Researcher: The target is a bacterial DUF309 domain-containing protein.

Target sequence: MTKNKTEEDYLLDGIDLFNSRKFYAAHDSWEYLWTEYPLKDSLFIQGLIQLSVAYFHITNLNLTGSKNLFNKSLPKLKKFPSSHRNINVEEIIILAEKSLNKVIDIDKVNQFDWSLVPQIKLKK

Starting minibinder sequence: MNKRYAKFFSEEEMEQVDKIVEKAFELAKERGLEPTNENIEDALYEVMKQEGVPVKSMSVPAIDAIVDEIIEELERQ

Predicted complex (target, then binder):
């Protein structure tokens, strides 16, 4: 059993879940990180959680909720350098902004372009 | 307030949470804050600090529900 998963393990598990489009589960992993670990960059983790919830809202037919969560997430992520925790934050921001613009422009969830969802990539 | 944030807290927690929410609402009014996500989130965190409640003791969805409730109440004024 993995009762002793590290801070990094919860981060990476959330990334894998997000990249698999399991947005609710990704938020759960990062939420555990948020609540249980001493974080110097808690704002970044909060931003990731909100990002995953924004995409979850799209899958849950809730465009209004999605817009709200993108608007909470993006300002937080933008406070961090283009590479943070070895994550390509700049790419995430670019695609999240495009996702938000699409969500604003459409009336129905089936009009959303799922290619706009970032794949969270690790940088060196 | 409709207290949509209540679903995130036990009955035992609700008295303290309601106090925090009311104080954050009043702080925002006193300072004339525009009801933006950032302004209200900052006010909430300040009140939580004043009350000795760590921000991380609340889940992010719970924080978001509280912020949304305060914004909606301010917009009704």
């Amino acid at each position: 059993m993995t009762k002793n998963k590290t801070e990094e393990d919860y981060l990476l598990d959330g990334i894998d879940l997000f990249n698999s489009r399991k947005f609710y589960a990704a938020h759960d992993s990062w939420e555990y990180l948020w609540t249980e670990y001493p974080l110097k960059d808690s704002l970044f983790i909060q931003g990731l959680i909100q990002l995953s919830v924004a995409y979850f809202h799209i899958t849950n037919l809730n465009l209004t909720g999605s817009k709200n969560l993108f608007n909470k997430s993006l300002p937080k992520l933008k406070k961090f350098p283009s590479s943070h925790r070895n994550i390509n934050v700049e790419e995430i921001i670019i695609l999240a902004e495009k996702s938000l613009n699409k969500v604003i422009d459409i009336d129905k969830v089936n009009q959303f372009d799922w290619s706009l969802v970032p794949q969270i990539k690790l940088k060196k | 307030m409709n207290k949509r944030y209540a679903k995130f807290f036990s009955e035992e927690e609700m008295e303290q949470v309601d106090k925090i929410v009311e104080k954050a609402f009043e702080l925002a009014k006193e300072r004339g804050l525009e009801p933006t996500n950032e302004n209200i989130e900052d006010a909430l965190y300040e009140v939580m600090k004043q009350e000795g409640v760590p921000v991380k003791s609340m889940s992010v969805p719970a924080i978001d529900a509280i912020v949304d409730e305060i914004i909606e109440e301010l917009e009704r004024q």

Modeller: Every structure and every effect on binding discussed here is predicted by computation, not measured.

Researcher: What does the first trial, E41F in the binder, do?

Modeller: The modelled interface deteriorates. E41, on the binder's helix 3, hydrogen-bonds to the target's Q46 and forms a salt bridge with its K76. Phenylalanine can do neither, which may be why the variant has no reliable placement on the target. The starting design remains the parent, the best so far, on which each trial builds.

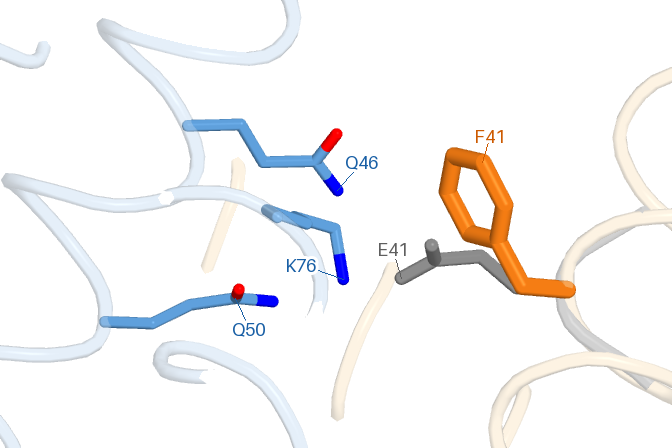
E41F overlaid on the parent's pose, with the old side chain gray, the new one orange and target Q46, Q50 and K76 blue. Each close-up shows one of several predicted models, with close polar atoms joined by dashes; the description keeps to bonds found in a majority of the models.

Researcher: And D64Y?

Modeller: Here the modelled interface deteriorates sharply. Binder D64, on helix 4, hydrogen-bonds to target Q50 and rests against target K72. A bulky, neutral tyrosine probably suits that polar spot poorly, and the binding mode becomes uncertain. D64 stays.

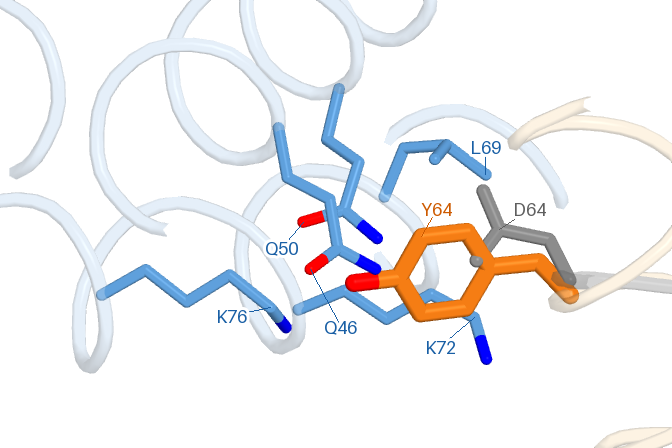
D64Y overlaid on the parent's pose, near target Q50, L69 and K72.

Researcher: What happens with M58Q?

Modeller: It causes a large deterioration of the modelled interface, so it is dropped. Binder M58 lies in the loop before helix 4 and hydrogen-bonds to target W34 through its backbone. Glutamine has the same backbone, so that contact does not explain why the variant cannot be placed with confidence.

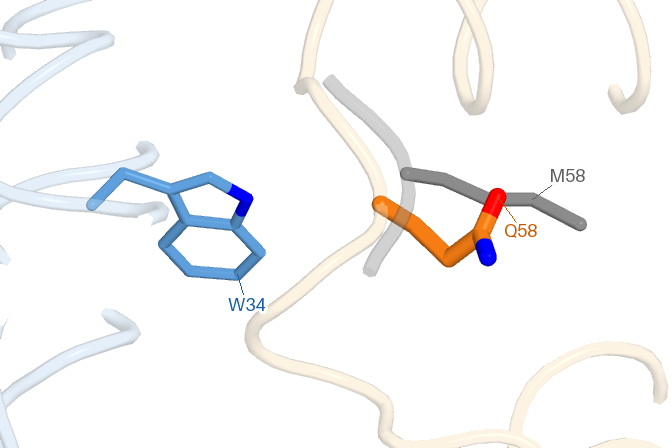
M58Q overlaid on the parent's pose, with target W34.

Researcher: How does V60T fare?

Modeller: The modelled interface gets worse. Binder V60, on helix 4, nestles among target E31, W34, Q46, I49 and Q50, while its backbone hydrogen-bonds to E31. Threonine is about the same size but swaps a methyl for a hydroxyl, and it gives no dependable pose. I infer that this pocket prefers a nonpolar group. Valine stays.

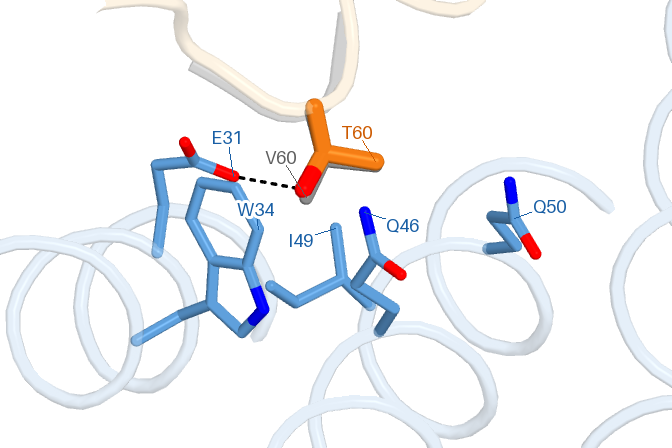
V60T among target E31, W34, Q46, I49 and Q50.

Researcher: What about K56M+D64A+D68N?

Modeller: The modelled interface deteriorates badly, and the set is discarded. In the parent, loop residue K56 hydrogen-bonds to the backbone of target Y37, and D64 bonds to target Q50. Binder D68, on helix 4, hydrogen-bonds to target N68 and makes a salt bridge with target K72. All three charges go at once and the pose is left unresolved, so no single mutation can be blamed.

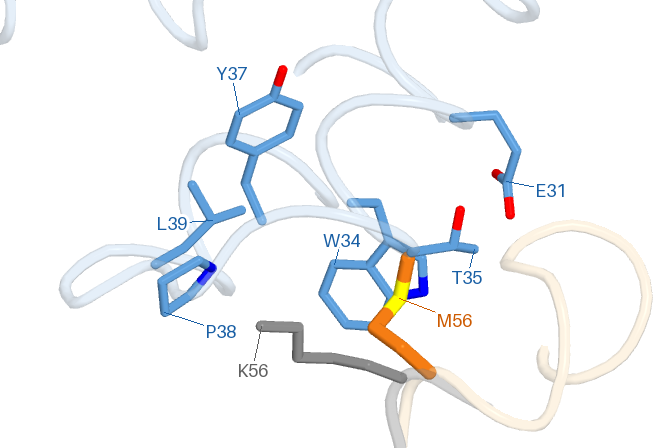
K56M overlaid on the parent's pose, near target W34, T35, Y37, P38 and L39.

Researcher: And M14K?

Modeller: The modelled interface improves, and this variant becomes the parent. Position 14 is on the binder's helix 2, where neither methionine nor lysine keeps up any contact with the target. An effect on the binder's own fold or overall charge is possible, but the contacts offer no explanation.

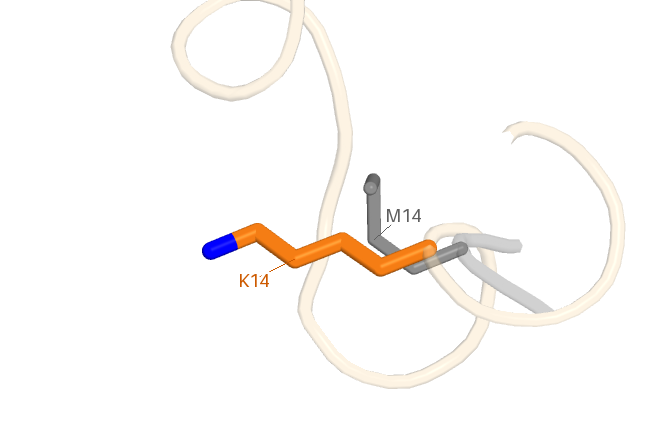
M14K, with no target residue close enough to be drawn.

Researcher: What comes of N37E+E41I+D68H?

Modeller: A steep deterioration of the modelled interface. Binder N37, on helix 3, hydrogen-bonds to target K72 and lies against it, while E41 and D68 pair with target K76 and K72. Isoleucine and a mostly neutral histidine are poor partners for lysines, and the new glutamate evidently does not rescue the set. No clear pose emerges, and the parent is unchanged.

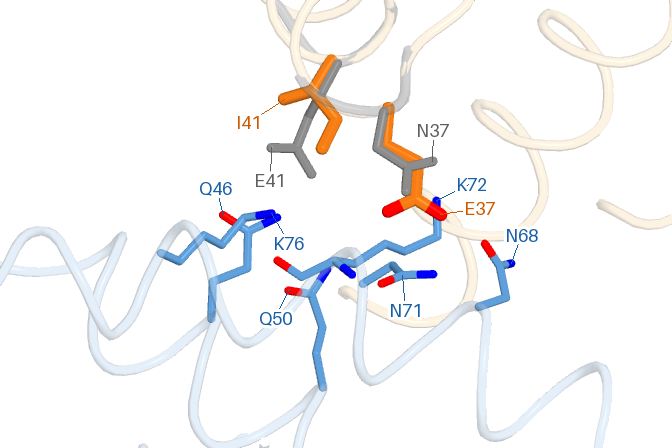
N37E and E41I overlaid on the parent's pose, near target Q46, N68, K72 and K76.

Researcher: What does M58Y do?

Modeller: With this mutation the modelled interface deteriorates. Tyrosine keeps the backbone hydrogen bond to target W34, but nearby binder V55 no longer leans on that tryptophan. The ring may shift the loop in this parent, which keeps its methionine.

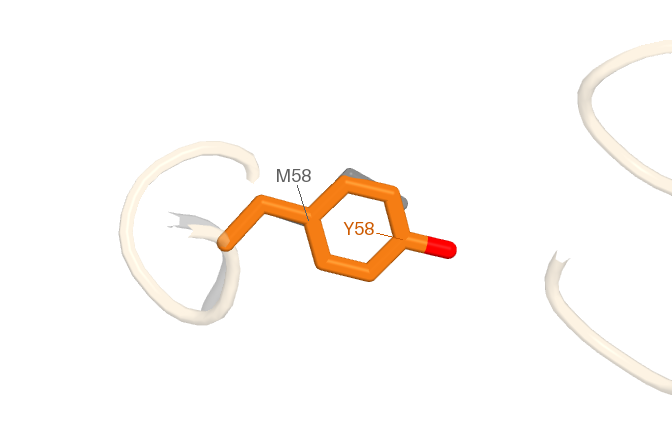
M58Y, with no target residue near enough to appear.

Researcher: How about E41M+K56R+D64K?

Modeller: The modelled interface is much worse, and none of them is kept. Methionine cannot reproduce E41's salt bridge to target K76, and D64K puts a positive charge beside target K72. In this parent, K56 rests on target W34 as well as bonding to Y37's backbone. Arginine preserves its charge, but with the whole pose in doubt I cannot judge it separately.

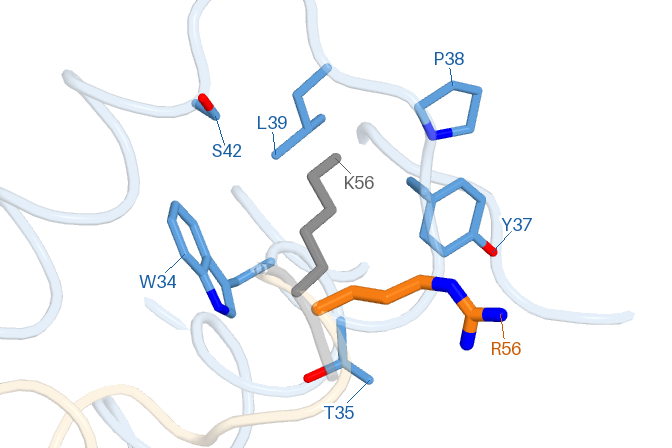
K56R overlaid on the parent's pose, near target W34, Y37, P38 and L39.

Researcher: And D64N alone?

Modeller: The modelled interface deteriorates severely, so the aspartate stays. Asparagine has nearly the same shape and could in principle still hydrogen-bond to target Q50, yet the binder finds no settled position. Together with D64Y, this suggests that the negative charge near target K72 matters, beyond size or polarity.

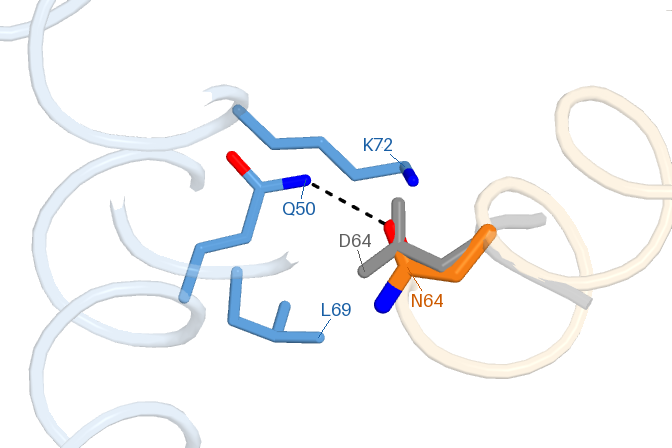
D64N with target Q50, L69 and K72.

Researcher: What is the result of E38D+S59N+D64G?

Modeller: A marked deterioration of the modelled interface, with no trustworthy pose, rules the set out. The parent's E38, on helix 3, forms a salt bridge with target K79, and its loop residue S59 touches target E31. Aspartate shortens the reach at 38, asparagine adds bulk at 59, and glycine removes the acid at 64 and may loosen helix 4. Losing D64 could be enough, but the effects are not separated.

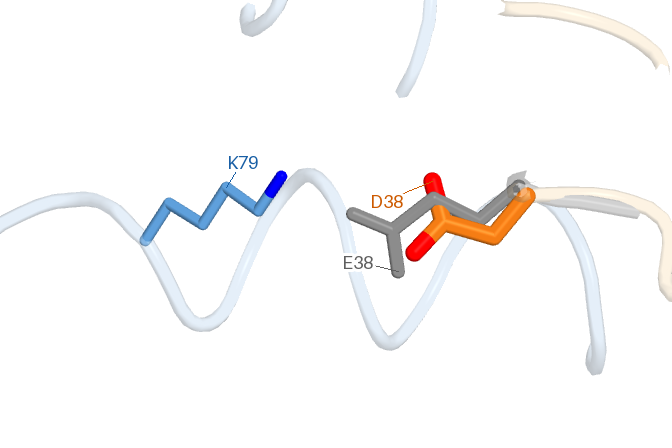
E38D overlaid on the parent's pose, with target K79.

Researcher: And E41I+K56Q+D64K?

Modeller: The modelled interface deteriorates greatly. The binder gives up the acid paired with target K76, exchanges the lysine on target W34 for a shorter, neutral glutamine, and brings a positive charge toward target K72. Poor charge matching plausibly accounts for the uncertain placement, though it says little about K56Q itself. The parent stands.

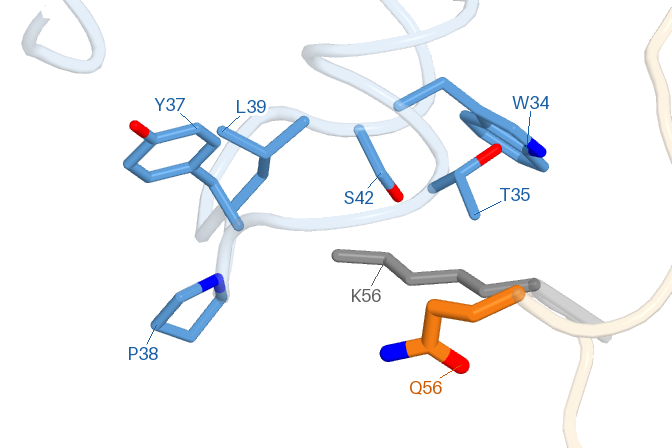
K56Q overlaid on the parent's pose, near target W34, Y37, P38 and L39.

Researcher: What does A65M do?

Modeller: It makes the modelled interface worse and is not kept. Position 65 follows D64 on the binder's helix 4, but neither alanine nor the longer methionine has a persistent contact with the target. The contacts leave this loss unexplained.

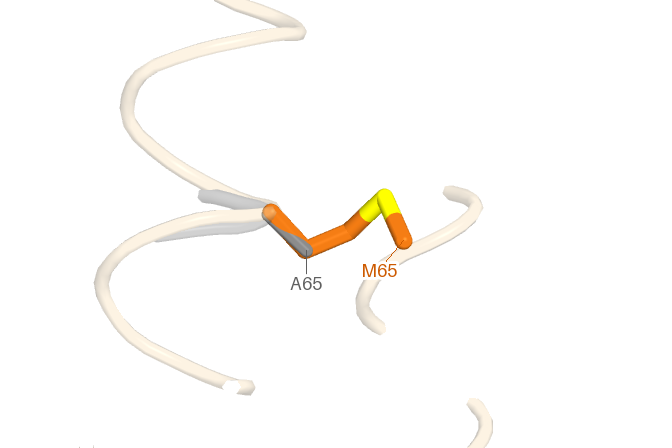
A65M, with no target residue close enough to be drawn.

Researcher: How does N37S turn out?

Modeller: The modelled interface deteriorates heavily. The parent's asparagine both hydrogen-bonds to target K72 and sits against it. Serine is also polar, but is probably too short to do the same job, and the pose becomes unreliable. N37 is retained.

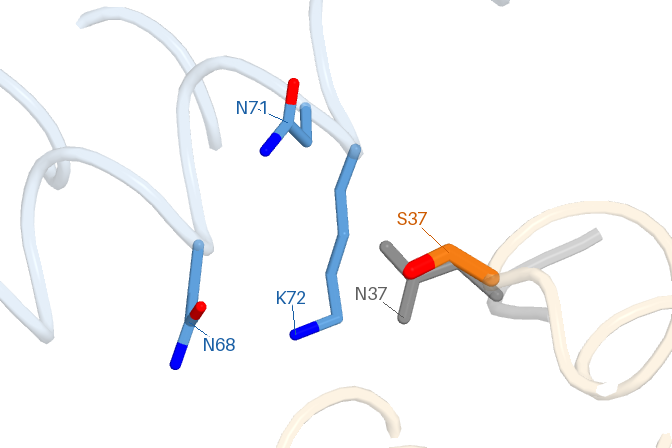
N37S near target N68, N71 and K72.

Researcher: And S59D?

Modeller: The deterioration of the modelled interface is large. Binder S59 lies against target E31, so aspartate would put one negative charge next to another. Repulsion is a likely reason that no convincing pose is found. Serine stays.

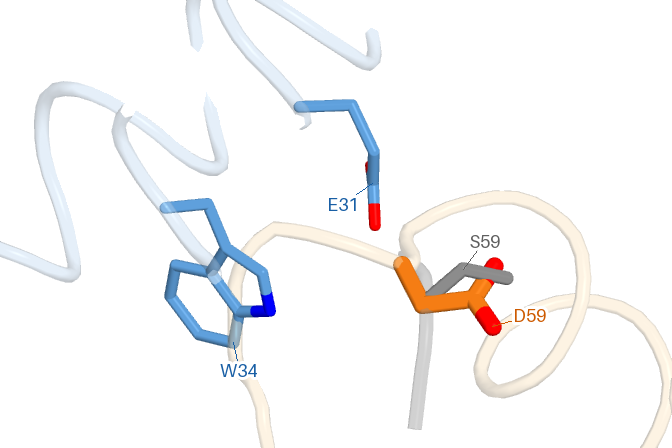
S59D overlaid on the parent's pose, with target E31 and W34.

Researcher: What about P61S?

Modeller: The modelled interface improves greatly, giving a new parent. Proline at this position in the binder's helix 4 only grazes target H27 and E31. Serine hydrogen-bonds to both, and also bonds to E31 through its backbone. Proline has neither a hydroxyl nor a backbone NH, so supplying these probably explains the gain. Binder K56 also picks up a hydrogen bond to the backbone of target W34.

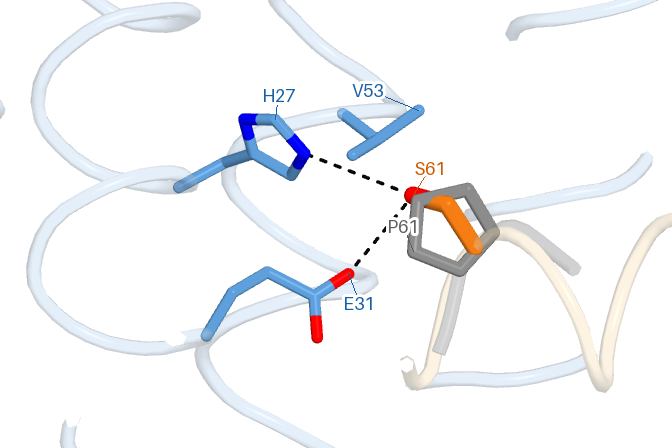
P61S with target H27, E31 and V53.

Researcher: What happens with Q16L+K49E+M58Y?

Modeller: Together they improve the modelled interface, and all three pass into the parent. Binder positions 16, on helix 2, and 49, on helix 3, have no lasting target contact before or after. Y58 keeps the backbone bond to target W34, while binder E41 loses its hydrogen bond to target Q46. These contacts do not account for the gain. M58Y alone was unfavorable in an earlier parent, so its effect may depend on context, or the other mutations may outweigh it.

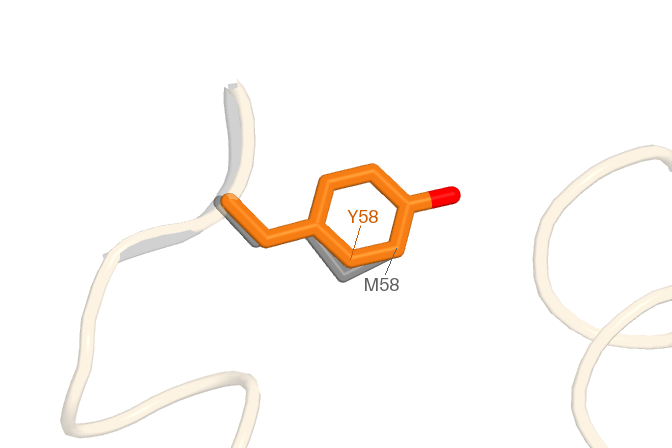
M58Y, with no target residue within drawing range.

Researcher: And K56A?

Modeller: The modelled interface deteriorates. Binder K56 lies along target W34 and hydrogen-bonds to the backbones of W34 and Y37, whereas alanine merely brushes W34 and T35. Lysine's long carbon chain and terminal amine seem well suited to covering a ring while reaching backbone carbonyls. It stays.

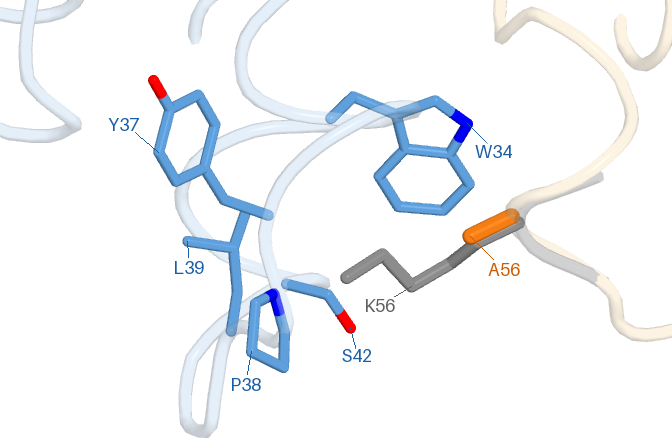
K56A near target W34, Y37, P38, L39 and S42.

Researcher: How does K56W+V60N+S61R fare?

Modeller: The modelled interface suffers a major deterioration, and the set is rejected. Tryptophan lacks the amine that K56 offers the target's backbone, asparagine brings polarity into V60's pocket, and arginine replaces the small serine bonded to target H27 and E31. Any of these might contribute to the loss of a well-defined pose.

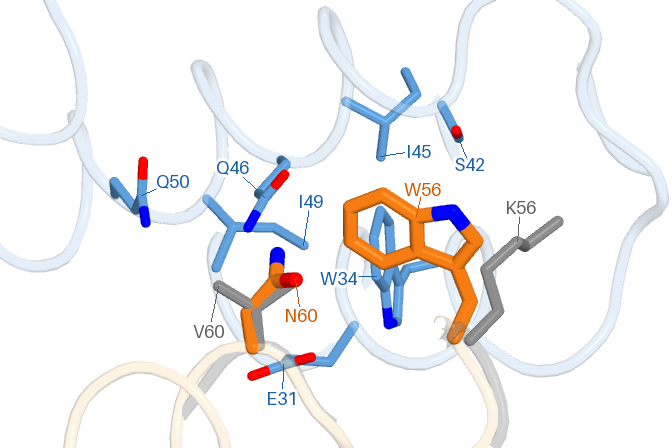
K56W and V60N overlaid on the parent's pose, near target E31, W34, Q46, I49 and Q50.

Researcher: Which design is best overall?

Modeller: The one carrying M14K+Q16L+K49E+M58Y+P61S. Its interface is confidently predicted and is far better in the models than that of the start.

Final sequence: MNKRYAKFFSEEEKELVDKIVEKAFELAKERGLEPTNENIEDALYEVMEQEGVPVKSYSVSAIDAIVDEIIEELERQ

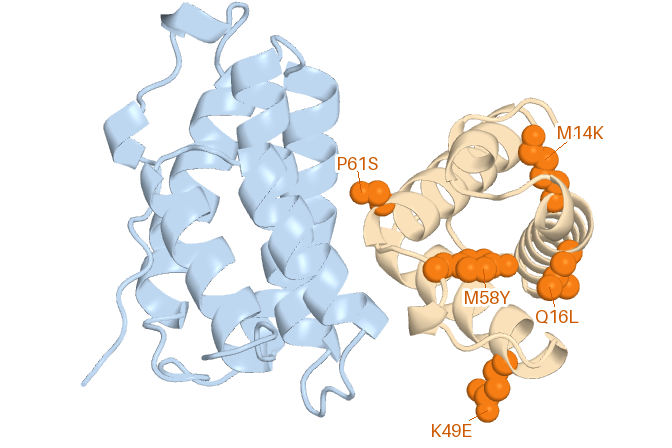
The final complex, with the target pale blue, the binder pale orange and the side chains that differ from the start as orange spheres.

Researcher: So what does this target want from a binder?

Modeller: Around the target's W34 and E31, the predictions favor a nonpolar valine at binder position 60 and a small hydrogen-bonding serine at 61, facing target H27 and E31. They favor lysine at 56, lying on W34 and reaching the target's backbone. Binder V55 and the backbone of residue 58 also hold W34.

On the lysine-rich side, they favor acids and an amide: binder D64 against target Q50 and K72, N37 against K72, and E41 against K76. Binder D68 also pairs with K72 and bonds to target N68, though it is changed only in combinations. Binder Y45 bonds to target Q46 and is untested.

The predictions argue against removing the charge at binder position 41 or 64, shortening 37 or 56, making 60 polar, placing an acid at 59 beside target E31, or keeping proline at 61. Positions away from the target can also shift the predicted outcome either way, for reasons the contacts do not reveal.